Target, a UspA domain-containing protein: MKKILLATDGSDSAMHAASVANQWMEAWPEAKLEMVYVTQVYSAAVGSNISVDFAEELARDVEARFTAAFEGKLDRVAFSHVTDVASPAIVLSRIAEQDNFDMIIVGSHGRSAINRMVLGSVSHGLVNRAKVPVLVVRN

Starting design, a 69-residue minibinder: DEELRRFARALVRAFERDGLLEAIVVFPGEEDAEILAASLPELAVELYRRPANGEPRYGVVAIAYSLRQ

The predicted pose of the binder on its target:
């Protein structure tokens, strides 16, 4: 285990996934982590100015939370904000394959433990697309 | 496989220490999912298999709510 991709949408469930990723970095002390926040953009006809400003603000907040979650390991972590027209699941699957990630960790927007097969759109897309192991973390 | 057993230990630790309630781990191959599931005796586990209208995906759904107090 050398390279872990932590996918996030800035939600609280993504912060729980960051805590789990921290445990993986303890189990594999040589592993590096890259946290990737993907903003999907549509054509210029969609309220893109509002989405861009909000996405930039969210990315800064996510980066701040990411830094705090990995205190003491910052030499082993990186943060990337990626903007793309493709869905986050497509973008993240491509990054994991092209950049030789060993696994993806992602949070879920799932409801409750009794409906445990309910996934958010990103986690559902990743389990269907990724060529590497996908760990879906639920609160 | 030693790497999968190490993965299993890390997953159990996350359930016990980090308050993880549910995890899904998906692999491209069925063998890895079966080895991982066999390595998680402390957890309630089910084998995950995606429907066949694409390439099959295999994995483990691990749930600790029945094992946590």
């Amino acid at each position: 285990m050398k390279k872990i991709l932590l996918a996030t949408d800035g939600s609280d469930s993504a912060m729980h996934a960051a805590s789990v990723a921290n445990q993986w970095m303890e189990a594999w002390p040589e592993a590096k982590l890259e946290m990737v926040y993907v903003t999907q953009v549509y054509s210029a006809a969609v309220g893109s100015n509002i989405s861009v400003d909000f996405a930039e603000e969210l990315a800064r907040d996510v980066e701040a939370r990411f830094t705090a979650a990995f205190e003491g390991k910052l030499d082993r972590v990186a943060f990337s904000h990626v903007t793309d027209v493709a869905s986050p699941a497509i973008v993240l699957s491509r990054i994991a394959e092209q950049d030789n990630f060993d696994m993806i960790i992602v949070g879920s927007h799932g409801r409750s433990a009794i409906n445990r097969m309910v996934l958010g759109s990103v986690s559902h897309g990743l389990v269907n697309r990724a060529k590497v192991p996908v760990l879906v973390v639920r609160n | 496989d030693e790497e999968l057993r190490r993965f299993a230990r890390a997953l159990v630790r996350a359930f016990e220490r980090d308050g993880l309630l549910e995890a899904i781990v998906v692999f491209p191959g069925e063998e890895d999912a079966e080895i991982l599931a066999a390595s998680l005796p402390e957890l309630a586990v089910e084998l995950y298999r995606r429907p066949a209208n694409g390439e099959p995906r295999y994995g483990v759904v691990a749930i600790a709510y029945s094992l946590r107090q």

Every structure and binding outcome here is computed, and nothing is measured.

The site has two main parts. Binder helix 1 lays R6, F7, A10 and L11 over a patch centred on target W24 and W28. Binder strand 1 pairs with an exposed target strand, with E22, I24 and V26 making backbone hydrogen bonds to target R138, V136 and V134. Binder R50 and R57 add hydrogen bonds to target N128 and the A130 backbone. Each step mutates the reference, meaning the best binder so far.

## Step 1: L20->F, R57->S

In this model, L20->F with R57->S appears to leave the binder far worse at binding. Binder L20 rests on target V137 and R57 bonds to the target backbone, but the mutant cannot be placed reliably. Either a crowded ring or serine's short reach could be responsible. The starting design remains the reference.

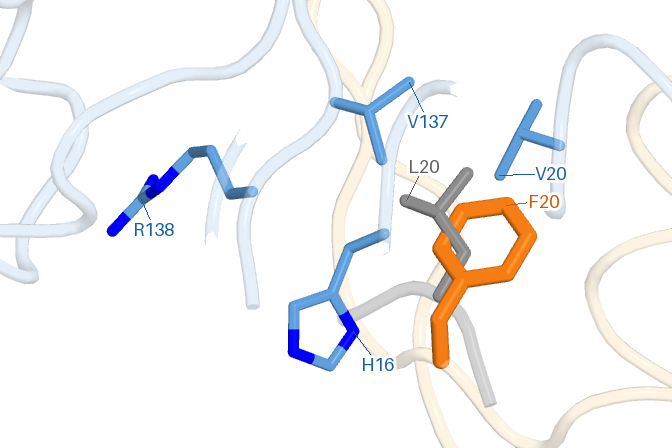
L20->F near target H16, V20, V137 and R138, with the old side chain gray, the new one orange and target residues blue. These views use one predicted model apiece and draw its polar contacts as dashes; the text goes by what most predictions agree on, which may be fewer bonds.

## Step 2: E3->F, A10->F

Engineered into the reference, E3->F and A10->F roughly preserve predicted binding. Position 3 trades a hydrogen bond to target W28 for packing on M1, W24 and W28, while F10 extends to target V20 and Q23. Binder F7 and L11 each lose a tryptophan contact, suggesting that the new rings redistribute packing without net gain. Neither is kept.

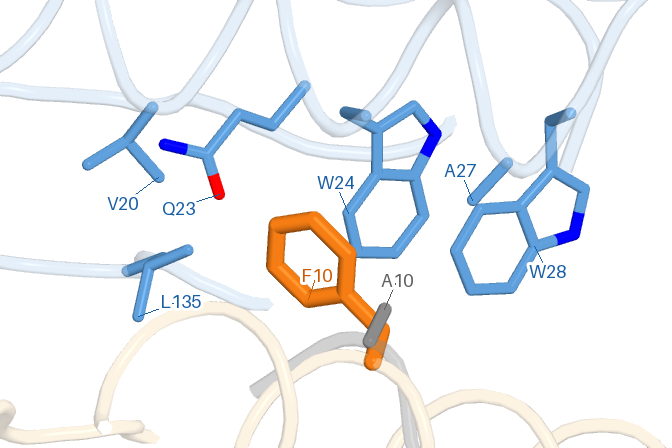
A10->F among target V20, Q23, W24 and W28.

## Step 3: D18->H, R50->Q, G59->Y

D18->H, R50->Q and G59->Y are expected to raise affinity greatly. H18 still lies against target S19, but its hydrogen bond moves from S19 to Q23, which also gains a bond to the binder's A10 backbone. Q50 gives up target N128, and Y59 now grazes target V127 and N128. Better anchoring at Q23 may explain the gain, though no mutation is isolated. All three enter the reference.

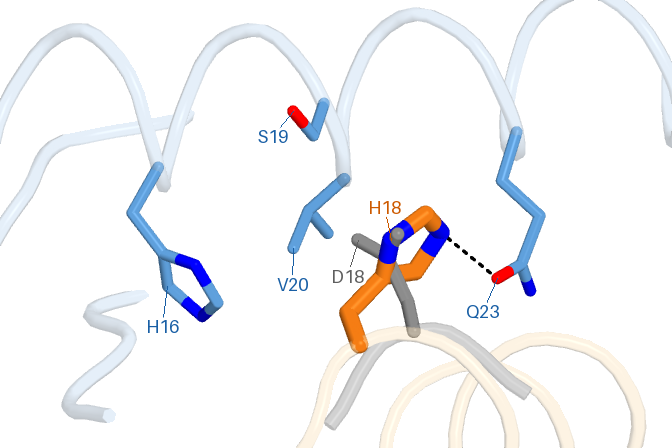
D18->H beside target H16, S19, V20 and Q23.

## Step 4: A14->Y, H18->L

The pair A14->Y and H18->L is worth a look, because it severely impairs modelled binding. Both original residues hydrogen-bond to target Q23, A14 through its backbone. The mutant has no dependable pose, but leucine cannot replace histidine's bond and tyrosine may be too bulky. Both are dropped.

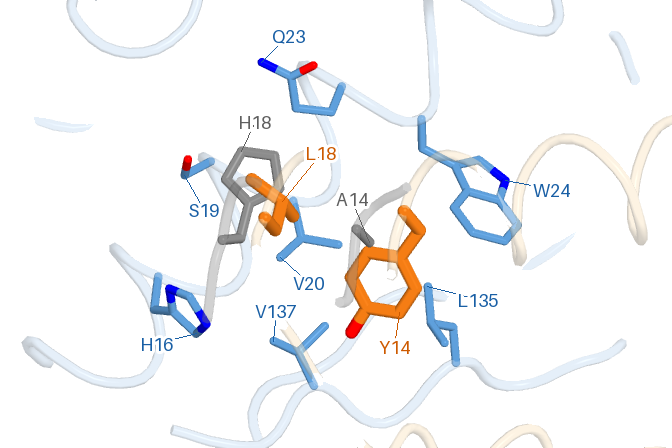
A14->Y and H18->L near target S19, V20, Q23 and W24.

## Step 5: E3->D, A10->L, E55->I

For E3->D, A10->L and E55->I, the computed call is much weaker binding, so the reference stands. Binder E3 hydrogen-bonds to target M1 and W28, A10 sits on both target tryptophans, and E55 has no stable partner. Aspartate may fall short or leucine may fit poorly; the mutant's placement is too uncertain to tell.

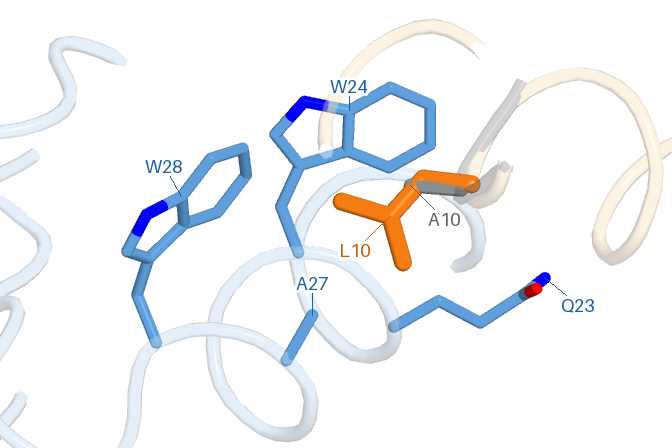
A10->L facing target Q23, W24, A27 and W28.

## Step 6: F7->Q, N53->D, E55->Q

In this model, F7->Q, N53->D and E55->Q appear to make binding far worse, and are discarded. Binder F7 nestles among target M1, W24, W28 and M103, whereas N53 and E55 make little or no contact. No clear pose emerges, and polar glutamine in that hydrophobic patch is the likeliest cause.

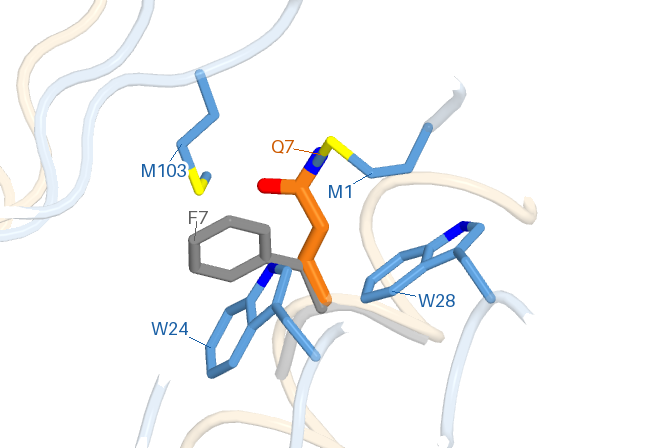
F7->Q among target M1, W24, W28 and M103.

## Step 7: E3->S, L11->E, E22->R

Built into the reference, E3->S, L11->E and E22->R sharply loosen predicted binding and leave the pose unresolved. Serine may miss E3's hydrogen bonds, and glutamate puts charge where L11 covers target W24. R22 could also repel its strand partner, target R138. None is carried forward.

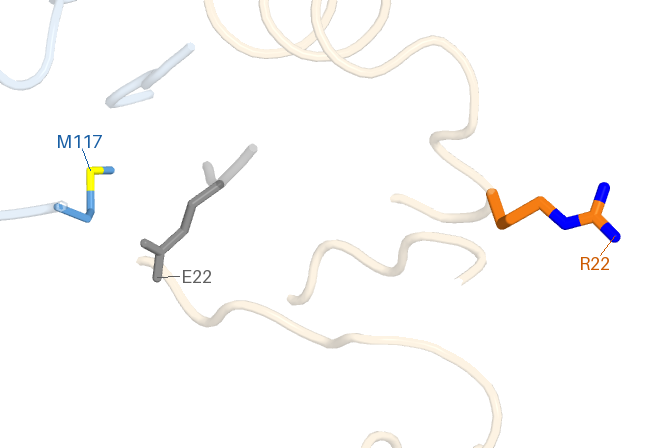
E22->R laid onto the earlier design's pose, with target M117.

## Step 8: A23->W

A23->W is expected to lower affinity greatly and is rejected. Binder A23 only brushes target L135 and V136, but lies between residues that pair with the target strand. Tryptophan yields no trustworthy pose, plausibly because its bulk forces the strands apart. Light contact need not mean spare room.

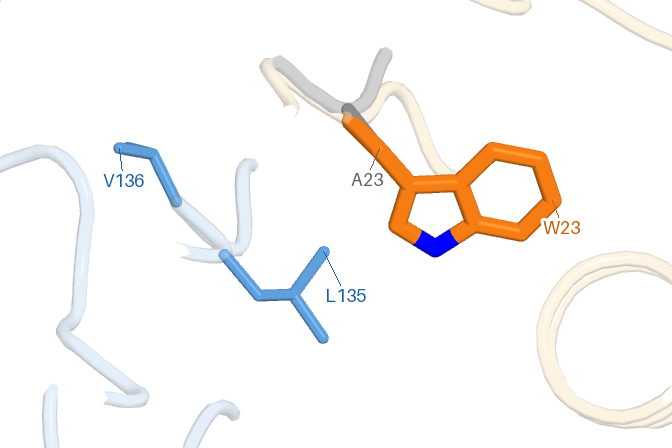
A23->W next to target L135 and V136.

## Step 9: P51->I

P51->I merits a look, because it improves predicted binding. Neither residue steadily touches the target, so the effect seems indirect, perhaps because isoleucine suits strand 2 better than proline. Binder Y59 gains a hydrogen bond to target N128 and L20 reaches target V20, while R57 loses bonds to the target's N128 and R129 backbone. I51 joins the reference.

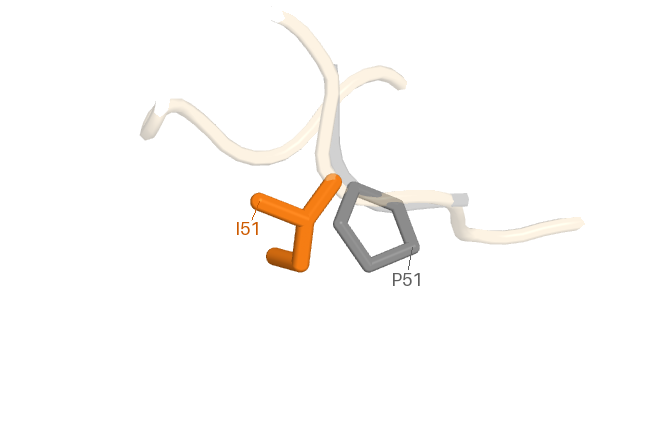
P51->I, with no target residue close enough to draw.

## Step 10: A14->Q, P28->Q, R57->N

For A14->Q, P28->Q and R57->N, computed binding is greatly weakened, and the set is dropped. Binder A14 and P28 only skim the target, while R57 hydrogen-bonds to the backbone of target V127 and A130. Asparagine probably cannot reach that far, though without a reliable pose the cause stays open.

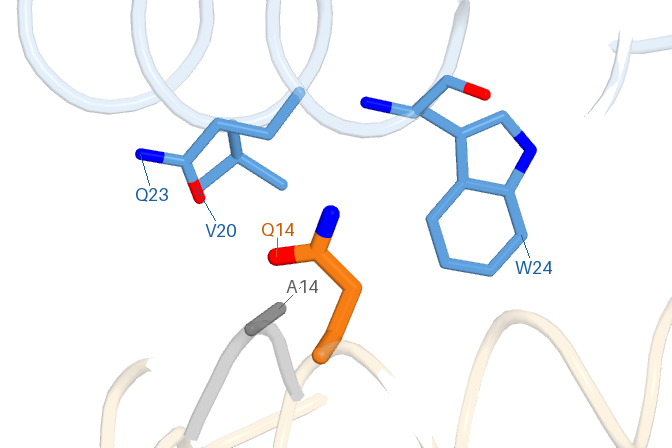
A14->Q near target V20, Q23 and W24.

## Step 11: V61->R

In this model, V61->R appears to leave binding far worse and is not kept. Binder V61 has no persistent target contact and the mutant has no settled pose, so contacts do not explain the result. A long, charged side chain might disturb the packing of strand 3.

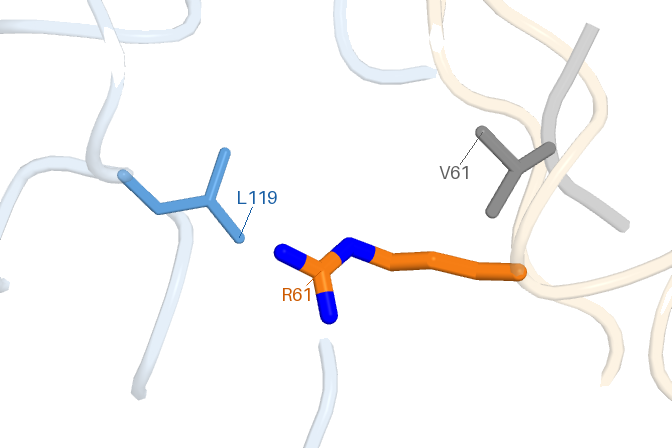
V61->R near target L119.

## Step 12: A10->E, A64->P

Introduced together, A10->E and A64->P tighten predicted binding. Binder E10 keeps alanine's contacts, adds a side-chain hydrogen bond to target Q23 and leans on A27, although binder L20 leaves target V20. Glutamate's nonpolar stem and polar tip seem suited to the rim of the tryptophan patch. P64 makes no steady contact, but could help through its loop. Both enter the reference.

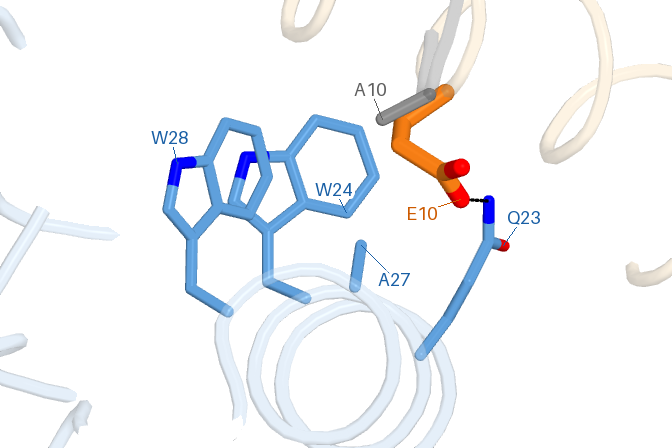
A10->E beside target Q23, W24, A27 and W28.

## Step 13: F7->D, A23->N

F7->D and A23->N are expected to lower affinity steeply, and no credible pose remains. Aspartate replaces the ring lying among the target's methionines and tryptophans, where burying a charge is probably costly. Asparagine may also disturb the pairing near target L135. The reference holds.

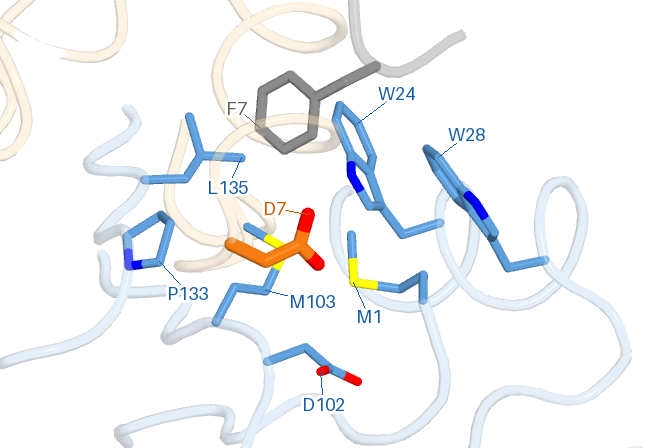
F7->D laid onto the earlier design's pose, near target M1, W24, W28 and M103.

## Step 14: A52->P

A52->P is worth noting, because it hardly moves modelled binding. Alanine and proline both rest against target N128, suggesting that either small nonpolar side chain serves. The reference keeps A52.

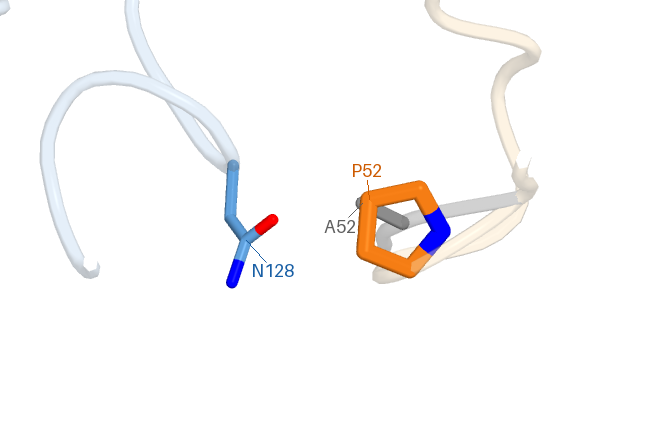
A52->P against target N128.

## Step 15: R6->M, E22->D, N53->A

For R6->M, E22->D and N53->A, the predicted call is far weaker binding. In the reference, R6 covers target W28, E22 forms a salt bridge with target R138, and N53 bonds to the target's N128 backbone. Shortening the last two may cost those polar links, but the mutant's pose is uncertain. All three are discarded.

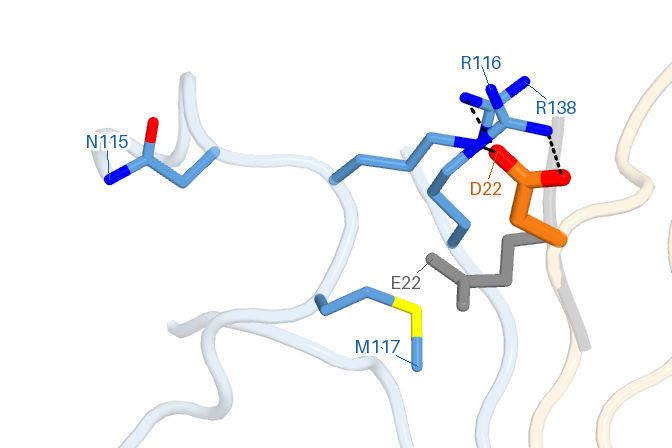
E22->D near target N115, R116, M117 and R138.

## Step 16: R57->E

In this model, R57->E appears to make binding far worse, leaving no convincing pose. Arginine donates hydrogen bonds to the backbone carbonyls of target V127 and A130. Glutamate cannot, and may be repelled at this helix end. R57 stays, and this single mutation suggests its loss also matters in steps 1 and 10.

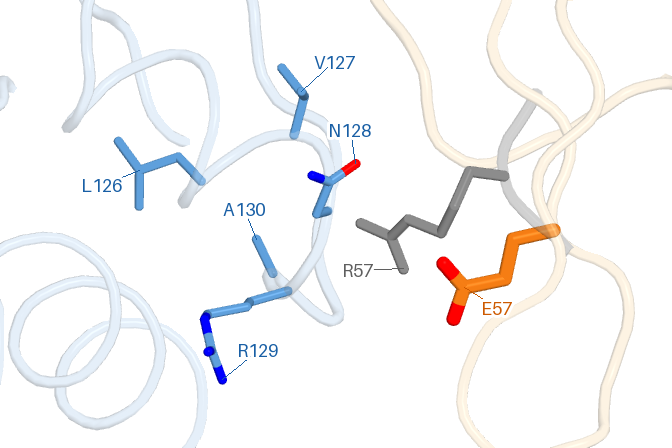
R57->E laid onto the earlier design's pose, beside target L126 through A130.

## Step 17: A52->L

Placed in the reference, A52->L roughly preserves computed binding. Leucine meets target N128 as alanine does. Binder I24 gains packing on target V136 while N53 loses its bond to target N128, possibly an even trade. The mutation is not adopted.

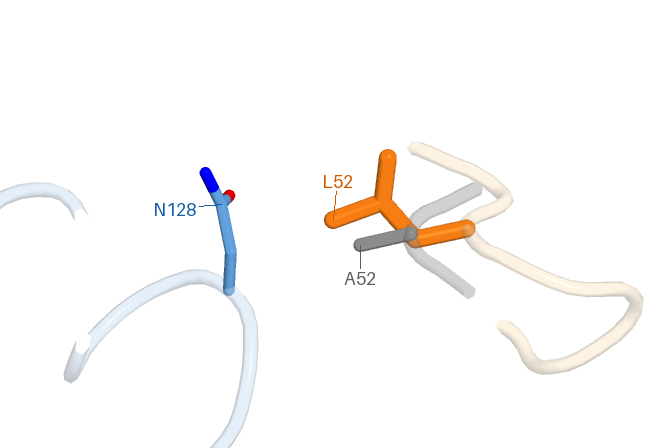
A52->L against target N128.

## Step 18: A14->S, R17->A, A23->T

A14->S, R17->A and A23->T are expected to lower affinity greatly. Light contacts become firmer, with S14 hydrogen-bonding to target Q23 and W24 and T23 pressing on target L135. However, R17's salt bridge to target E26 disappears, binder F7 leaves target W28, and E10 loses its backbone bond to target Q23. These losses apparently dominate, and the reference stands.

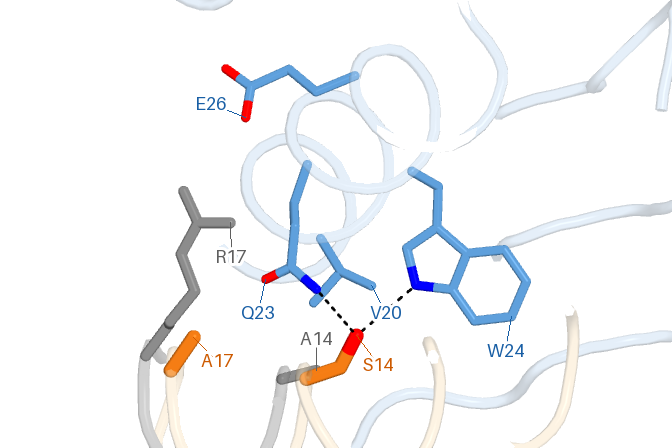
A14->S and R17->A near target V20, Q23, W24 and E26.

## Step 19: E10->M, V25->I

E10->M with V25->I deserves a look, because it impairs predicted binding. M10 retains glutamate's packing but lacks its side-chain bond to target Q23, while I25 sits more firmly on target L135. The missing bond is a plausible cause, though extra bulk in the strand may contribute. Neither is kept.

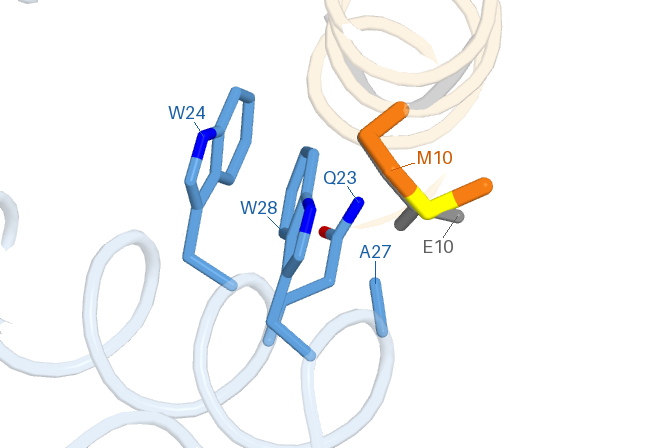
E10->M beside target Q23, W24, A27 and W28.

## The best design

The best design comes from step 12 and carries A10->E, D18->H, R50->Q, P51->I, G59->Y and A64->P. It is predicted to bind far better than the start, with a confidently modelled interface.

Final sequence: DEELRRFARELVRAFERHGLLEAIVVFPGEEDAEILAASLPELAVELYRQIANGEPRYYVVAIPYSLRQ

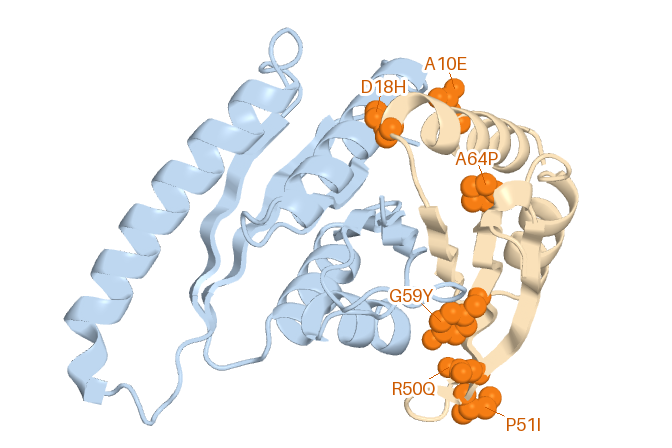
The final complex, with the target pale blue, the binder pale orange and side chains that differ from the start as orange spheres.

## What this target wants

The predictions favor a helix that covers target W24 and W28 with hydrophobic side chains, notably binder F7 and L11. Around them they favor polar residues with reach: E3 toward target M1 and W28, E10 and H18 toward target Q23, and R17 toward target E26. Most of this evidence comes from combined mutations.

They also favor an undisturbed strand pairing along target V134 to R138, with hydrophobic binder I24 and V26, a small residue at 23, and glutamate at 22 facing target R138. Near target V127 to A130, binder R57 is the best-supported anchor, accompanied by Y59. Isoleucine is preferred to proline at binder position 51, while 52 accepts alanine, proline or leucine.

On the binder, the models argue against polar replacements at 7 and 11, bulk at 14 and 23, arginine at 61, and any of the tested substitutes for R57.